Side-chain swaps in a minibinder against an Acidithiobacillus integrase

Integrase target sequence: MEALTNPVELVRKPRLPQGRDRRLVGDEETRLLDTCQAMNPELASIVVVATETAMRQGEIMGMTWDKVDLKRQTVTLEDTKNGEKRIVPLTTKATQILRDLPRNLDGKVWTYTQEGLRASYIKAVKKAGIEGLTFHDLRHEGTSRFFEKGLGLMQVSAITGHKDMQMLKRYTHLKPEDLVKLLG

Starting binder sequence: DEKIKKIIRKEIISLMKILKSISDDSDADDLYDMVLDDPDLTVDELLAYLIEFKKMVIKNIKKKLNQ

Here is the predicted structure of the unmutated complex.
Amino acid sequence: MEALTNPVELVRKPRLPQGRDRRLVGDEETRLLDTCQAMNPELASIVVVATETAMRQGEIMGMTWDKVDLKRQTVTLEDTKNGEKRIVPLTTKATQILRDLPRNLDGKVWTYTQEGLRASYIKAVKKAGIEGLTFHDLRHEGTSRFFEKGLGLMQVSAITGHKDMQMLKRYTHLKPEDLVKLLG
Amino acid sequence: DEKIKKIIRKEIISLMKILKSISDDSDADDLYDMVLDDPDLTVDELLAYLIEFKKMVIKNIKKKLNQ
């Protein structure tokens, strides 16, 4: 009813894809993880890894144990088209999650397919009573957390694999007066 | 509306296949995940994504022609 009282609001432009800013709020993370754990512990582990690493969904699903280095706390991702590598650092929390996983005989870290993950995740979010939190929002959450920890644009880009710096620019709030303070 | 959404999603999937065949643009994977991960996108939002994928395909075709 209220949407009909302002015709300008009814003719709003669609949001651009890069303008989405959905973060985990309140107790959403706890509710999501509890729900995932109850449904399938692997799903809970994937959600933690997604938020801690900010990796793309396909990158997570493609992890193999021969690319995981638990001593160095890294995952190596290879760009199959160009042979380029990206080394993703793992937090202690993500490392422990991976350390505690059962070892599959085929060398894959996860048993989910990407479609299976997407379907299970959507079900878990709905069951947890969470509105509009997509799996990709976990990458946004992880990326935001890296900037909140004080990492710079190039450091975050190296971790997350964003090639277009405009996609990361929205996370930075660089003001000249703040930079003057840092330079001394 | 659901029929129209399904048509738009199929077109985005087709554009992503083309994009992967002509480039290694990993930022396209982010947009693709945004579409596939969100079952609640409106027609207008899906059209906005479709436009972005078309722009990426054209950009990458032009890049390849300038080589």

All structures and binding outcomes here come from computation, not from experiment.

Trial 1. What happens with D to E at position 30, in the binder's second helix?

Result: The variant is a far poorer predicted binder and is dropped. D30 forms salt bridges with target R56 and R139 and rests against H136. E30 keeps both bridges and adds hydrogen bonds to target H136 and H162, while binder D33 loses its contact with H136. The charge is unchanged, so the extra length may fit this site badly despite the added bonds.

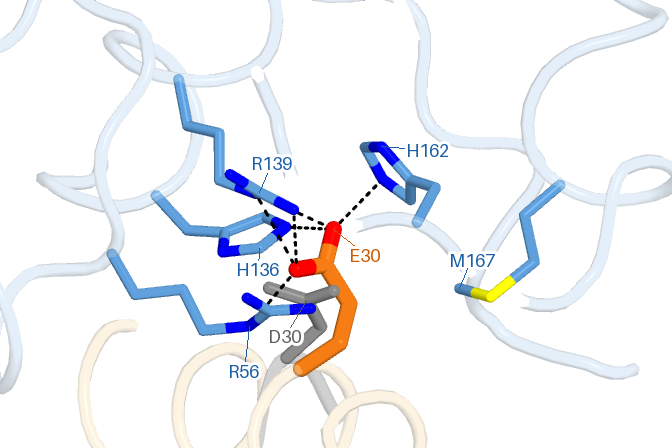
D to E at position 30, with the old side chain gray, the new one orange, and target R56, H136, R139, H162 and M167 blue. Dashes in these pictures mark polar contacts in a single prediction; the text goes by what most predictions agree on, which may be fewer bonds.

Trial 2. How does the starting design fare with D to E at loop position 24, D to G at position 37 in helix 2, and D to N at position 44 in helix 3?

Result: The calculation disfavors this set. E24 stays near the negative target D79 and loses a hydrogen bond to N82. Glycine gives up D37's salt bridge with target R118 and its hydrogen bonds to Q57 and the H136 backbone. Position 44 hardly meets the target either way, and the binder shifts. Losing D37 is a plausible cause, though it is not isolated.

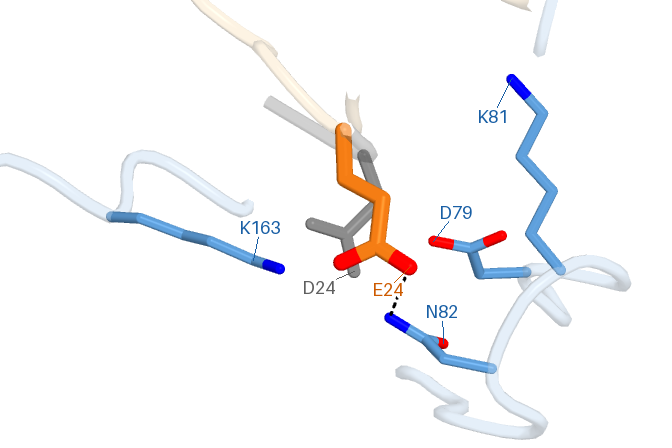
D to E at position 24, with target D79, K81, N82 and K163.

Trial 3. What about E to I at position 11 in helix 1, with S to K at position 26 in helix 2?

Result: This is a better predicted binder, and it becomes the running best. Position 11 has no lasting target contact before or after. K26 keeps the backbone hydrogen bond to target R56 and replaces serine's other hydrogen bond with packing against that arginine. Two like-charge pairings disappear, binder D24 with target D79 and binder D27 with target D164. Less repulsion may help, but neither swap can claim the credit alone.

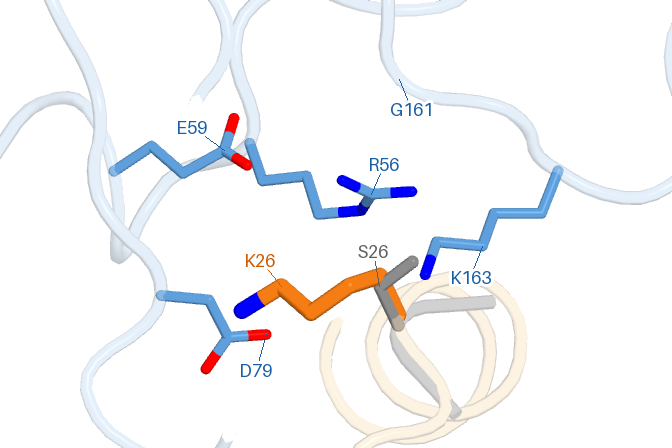
S to K at position 26, with target R56, D79 and K163.

Trial 4. What follows from K to V at position 26, plus Y to W at position 49 and K to M at position 55, both in helix 3?

Result: The calculation strongly disfavors the trio. V26 lies against target R56 and K163 but lacks the backbone hydrogen bond to R56. W49 meets target P17 as tyrosine did, and position 55 stays clear of the target. A branched, uncharged valine may suit this polar patch poorly, although the other swaps could contribute.

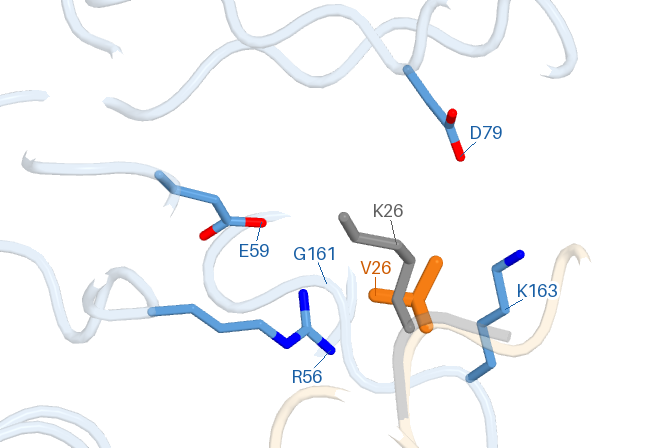
K to V at position 26, with target R56, D79 and K163.

Trial 5. How do Y to L at position 49 and E to S at position 52 play out in helix 3?

Result: They give a poorer predicted binder. Leucine still touches target P17, and S52 grazes target L16 and Q18 where glutamate had no lasting contact. Aromatic rings often stack well on proline, so tyrosine may be the better partner. Binder D24 also returns to the vicinity of the like-charged target D79.

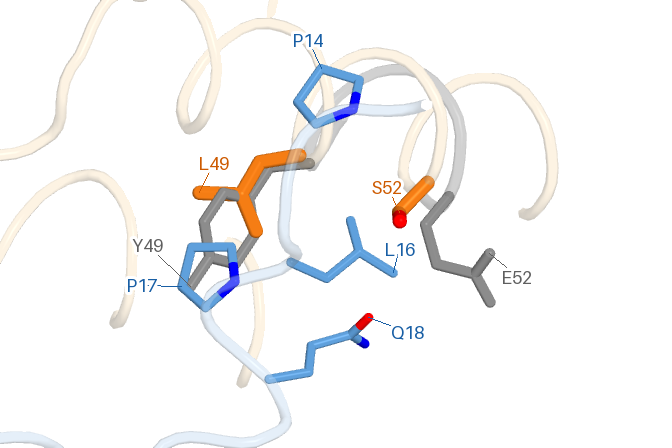
Y to L at position 49 and E to S at position 52, with target P14, L16, P17 and Q18.

Trial 6. What comes of M to Q at position 16 in helix 1, D to T at loop position 24, and I to K at position 51 in helix 3?

Result: The calculation favors all three together, making a new running best. Positions 16 and 51 turn polar without engaging the target. D24 lay against target K81, whereas T24 lies against N82 and brings no negative charge near D79. Binder K20 and S23 lose backbone hydrogen bonds to target K81, while binder D38 and L41 reach target R15 and binder D40 bonds to target R12. Any of the swaps could be responsible.

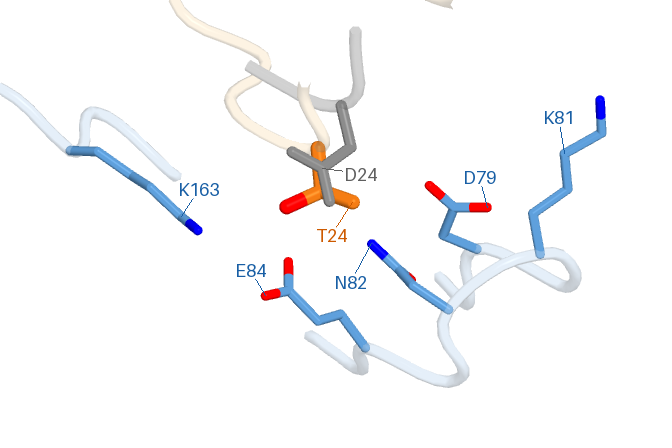
D to T at position 24, with target D79, K81 and N82.

Trial 7. What is the effect of S to K at position 14 in helix 1, with L to K at position 47 in helix 3?

Result: The pair is disfavored by the calculation. Neither position holds a target contact before or after. Binder K20 regains its bond to target K81, but the new contacts with target R12 and R15 vanish, suggesting an indirect effect.

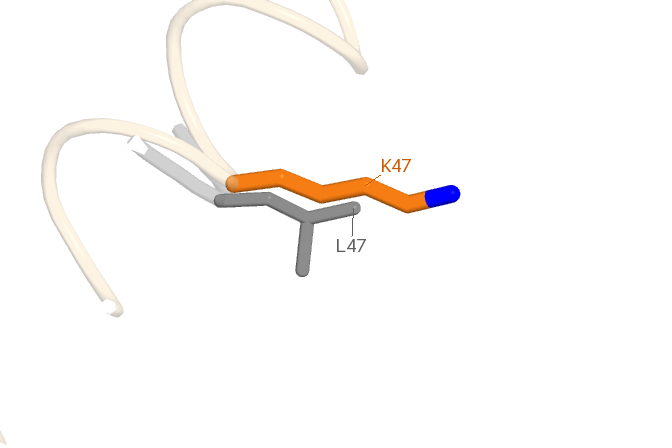
L to K at position 47, with no target residue close enough to draw.

Trial 8. And L to K at position 47 alone?

Result: It too is a poorer predicted binder. The same contacts with target R12 and R15 go, even though binder E45 gains a salt bridge to R15 and binder L31 and M34 reach target P17. Leucine may support the binder's own fold, and its loss could account for trial 7.

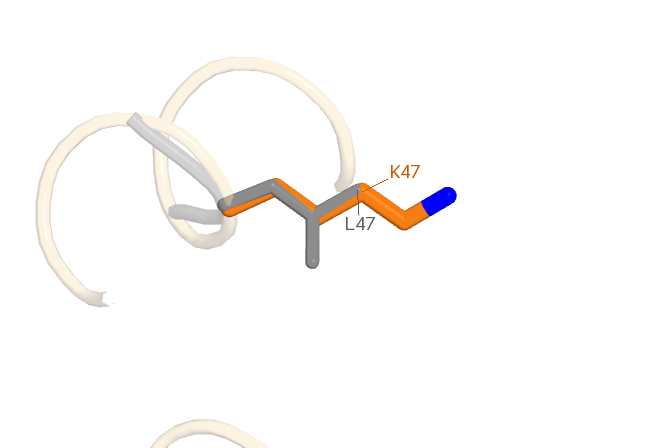
The single swap of L to K at position 47, with no target residue in drawing range.

Trial 9. What if S to K at position 14 comes with K to S at position 54, in helix 3?

Result: This version is a better predicted binder and takes over as the running best. Neither position contacts the target, yet the binder shifts. Its I13 meets target E115, and its K20 and S23 make backbone hydrogen bonds to target K81, while its D38 and D40 let go of target R15 and R12. K14 is evidently acceptable here, but the contacts do not show which swap helps.

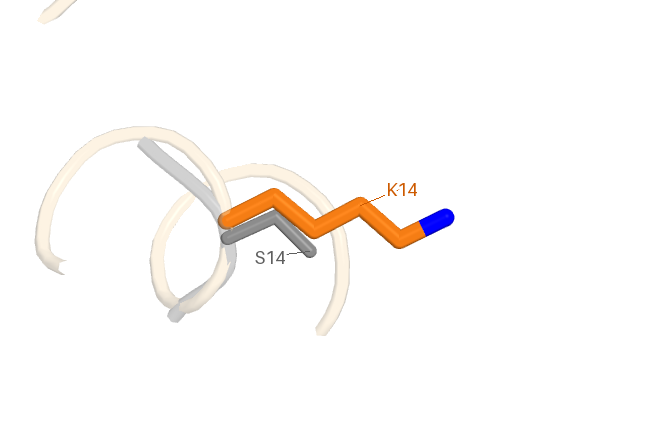
S to K at position 14, with the old binder laid onto the new pose and no target residue close enough to draw.

Trial 10. What about I to M at position 22 in helix 1, with L to Y at position 36 and D to E at position 37 in helix 2?

Result: Predicted binding is far poorer. Position 22 loses a faint contact with target K81, and Y36 rests on target R118 as leucine did. E37 bonds to the backbone of target F135 and H136 but abandons the R118 salt bridge and Q57 hydrogen bond, and the pose moves. Together with trial 2, this suggests aspartate has the right reach, though both trials include other swaps.

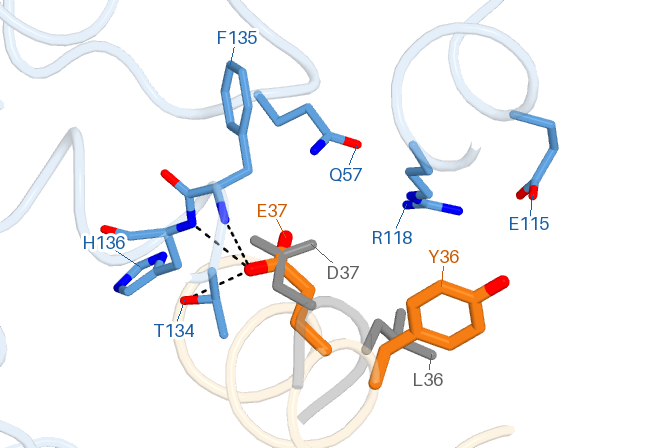
D to E at position 37 and L to Y at position 36, with target Q57, R118, F135 and H136.

Trial 11. What does Q to M at position 16, restoring the original residue, do?

Result: The calculation disfavors the reversal. Q16 only brushes target R118, and M16 makes no lasting contact. The binder shifts, losing its I13 contact with target E115 and its D33 salt bridge with target R118. Glutamine may help indirectly by positioning the helices.

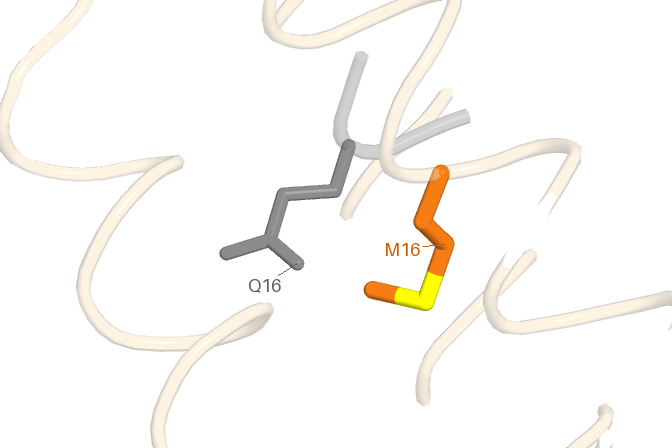
Q to M at position 16, with the old binder laid onto the new pose and no target residue close enough to draw.

Trial 12. How does K to N at position 59, in helix 3, fare?

Result: Predicted binding is essentially unchanged, so K59 stays. Neither side chain engages the target, and a new contact between binder Y49 and target P14 brings no clear benefit.

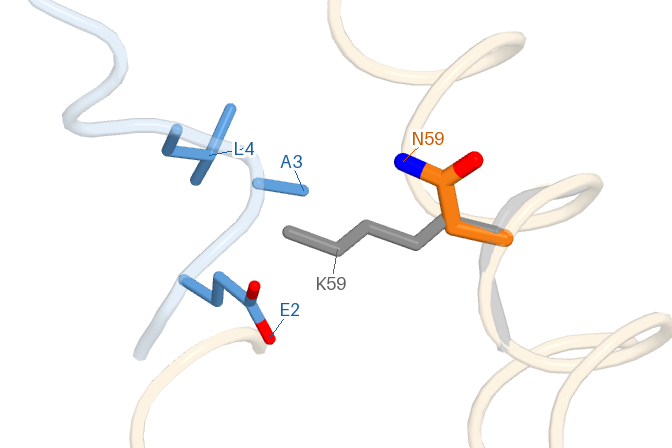
K to N at position 59, with target E2, A3 and L4.

Trial 13. What happens with D to H at position 30?

Result: The swap is heavily disfavored, and the calculation cannot place the binder reliably. Histidine is bulkier and lacks the negative charge that pairs with target R56 and R139. Since glutamate also fared badly, both size and charge probably matter here.

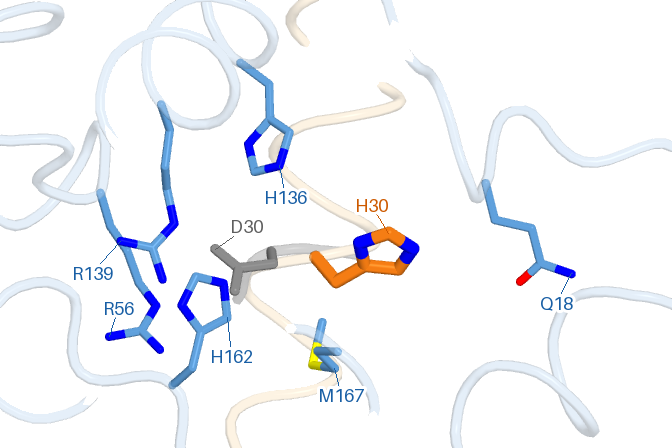
D to H at position 30, laid onto the earlier design's pose, with target R56, H136 and R139.

Trial 14. What does E to P at position 45, in helix 3, bring?

Result: It yields a better predicted binder, now the running best. E45 only skims target R15, and P45 has no lasting contact. Elsewhere, binder L31, M34 and D37 gain contacts with target P17, G19 and H136, respectively. Proline can be accommodated near the start of a helix, and its rigidity may help seat neighboring helix 2.

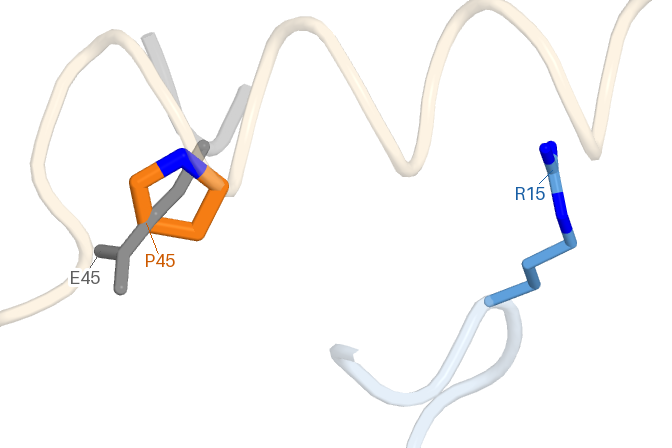
E to P at position 45, with target R15.

Trial 15. What about K to D at position 26, M to E at position 34 and V to L at position 35, all in helix 2?

Result: The variant is a much poorer predicted binder, with no dependable placement on the target. In the running best, K26 forms a salt bridge with target D79, which aspartate would be expected to repel. M34 covers target P17, G19 and H136, a surface that may not welcome a charge, and V35 also touches P17. Their separate effects are unknown.

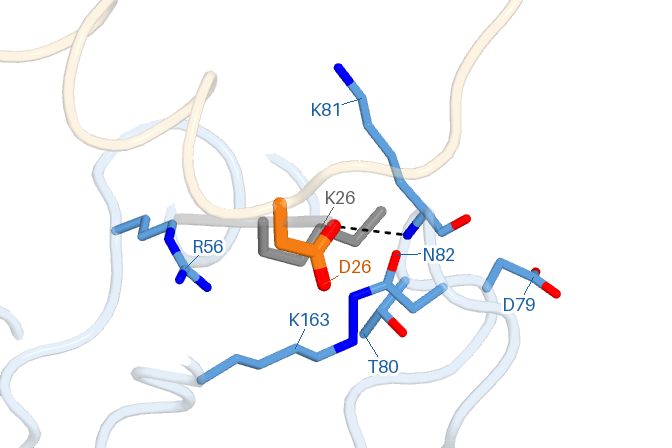
K to D at position 26, with target R56, D79 and K81.

The best design overall comes from trial 14 and is a far better predicted binder than the start. It carries I11, K14, Q16, T24, K26, P45, K51 and S54.

Final binder sequence: DEKIKKIIRKIIIKLQKILKSISTDKDADDLYDMVLDDPDLTVDPLLAYLKEFSKMVIKNIKKKLNQ

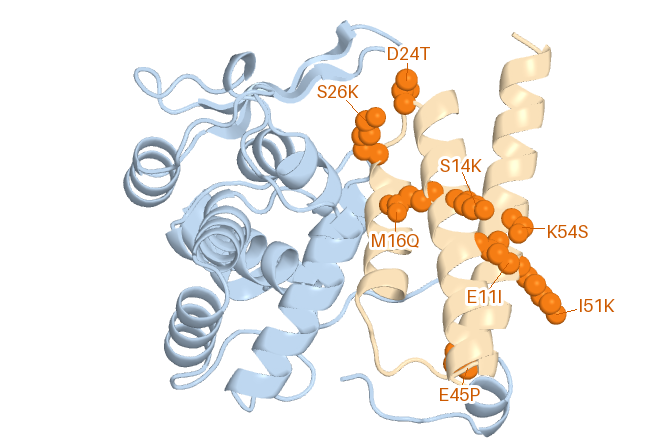
The final complex, with the target pale blue, the binder pale orange, and side chains that differ from the start as orange spheres.

For this target, the predictions favor short acidic side chains along binder helix 2. D30 pairs with target R56 and R139, D27 with R56, and D33 and D37 with R118, while D37 also bonds to Q57 and the H136 backbone. The evidence is firmest at position 30, where neither glutamate nor histidine substitutes. Near target D79, the favored designs have lysine at position 26 and neutral threonine at 24. Around target P17, they offer nonpolar surface from L31, M34, V35 and Y49.

Away from the main contacts, the predictions favor Q16, P45 and L47. They argue against lengthening or removing the key aspartates or putting a charge at position 47 and, less certainly, against acid at positions 26 and 34.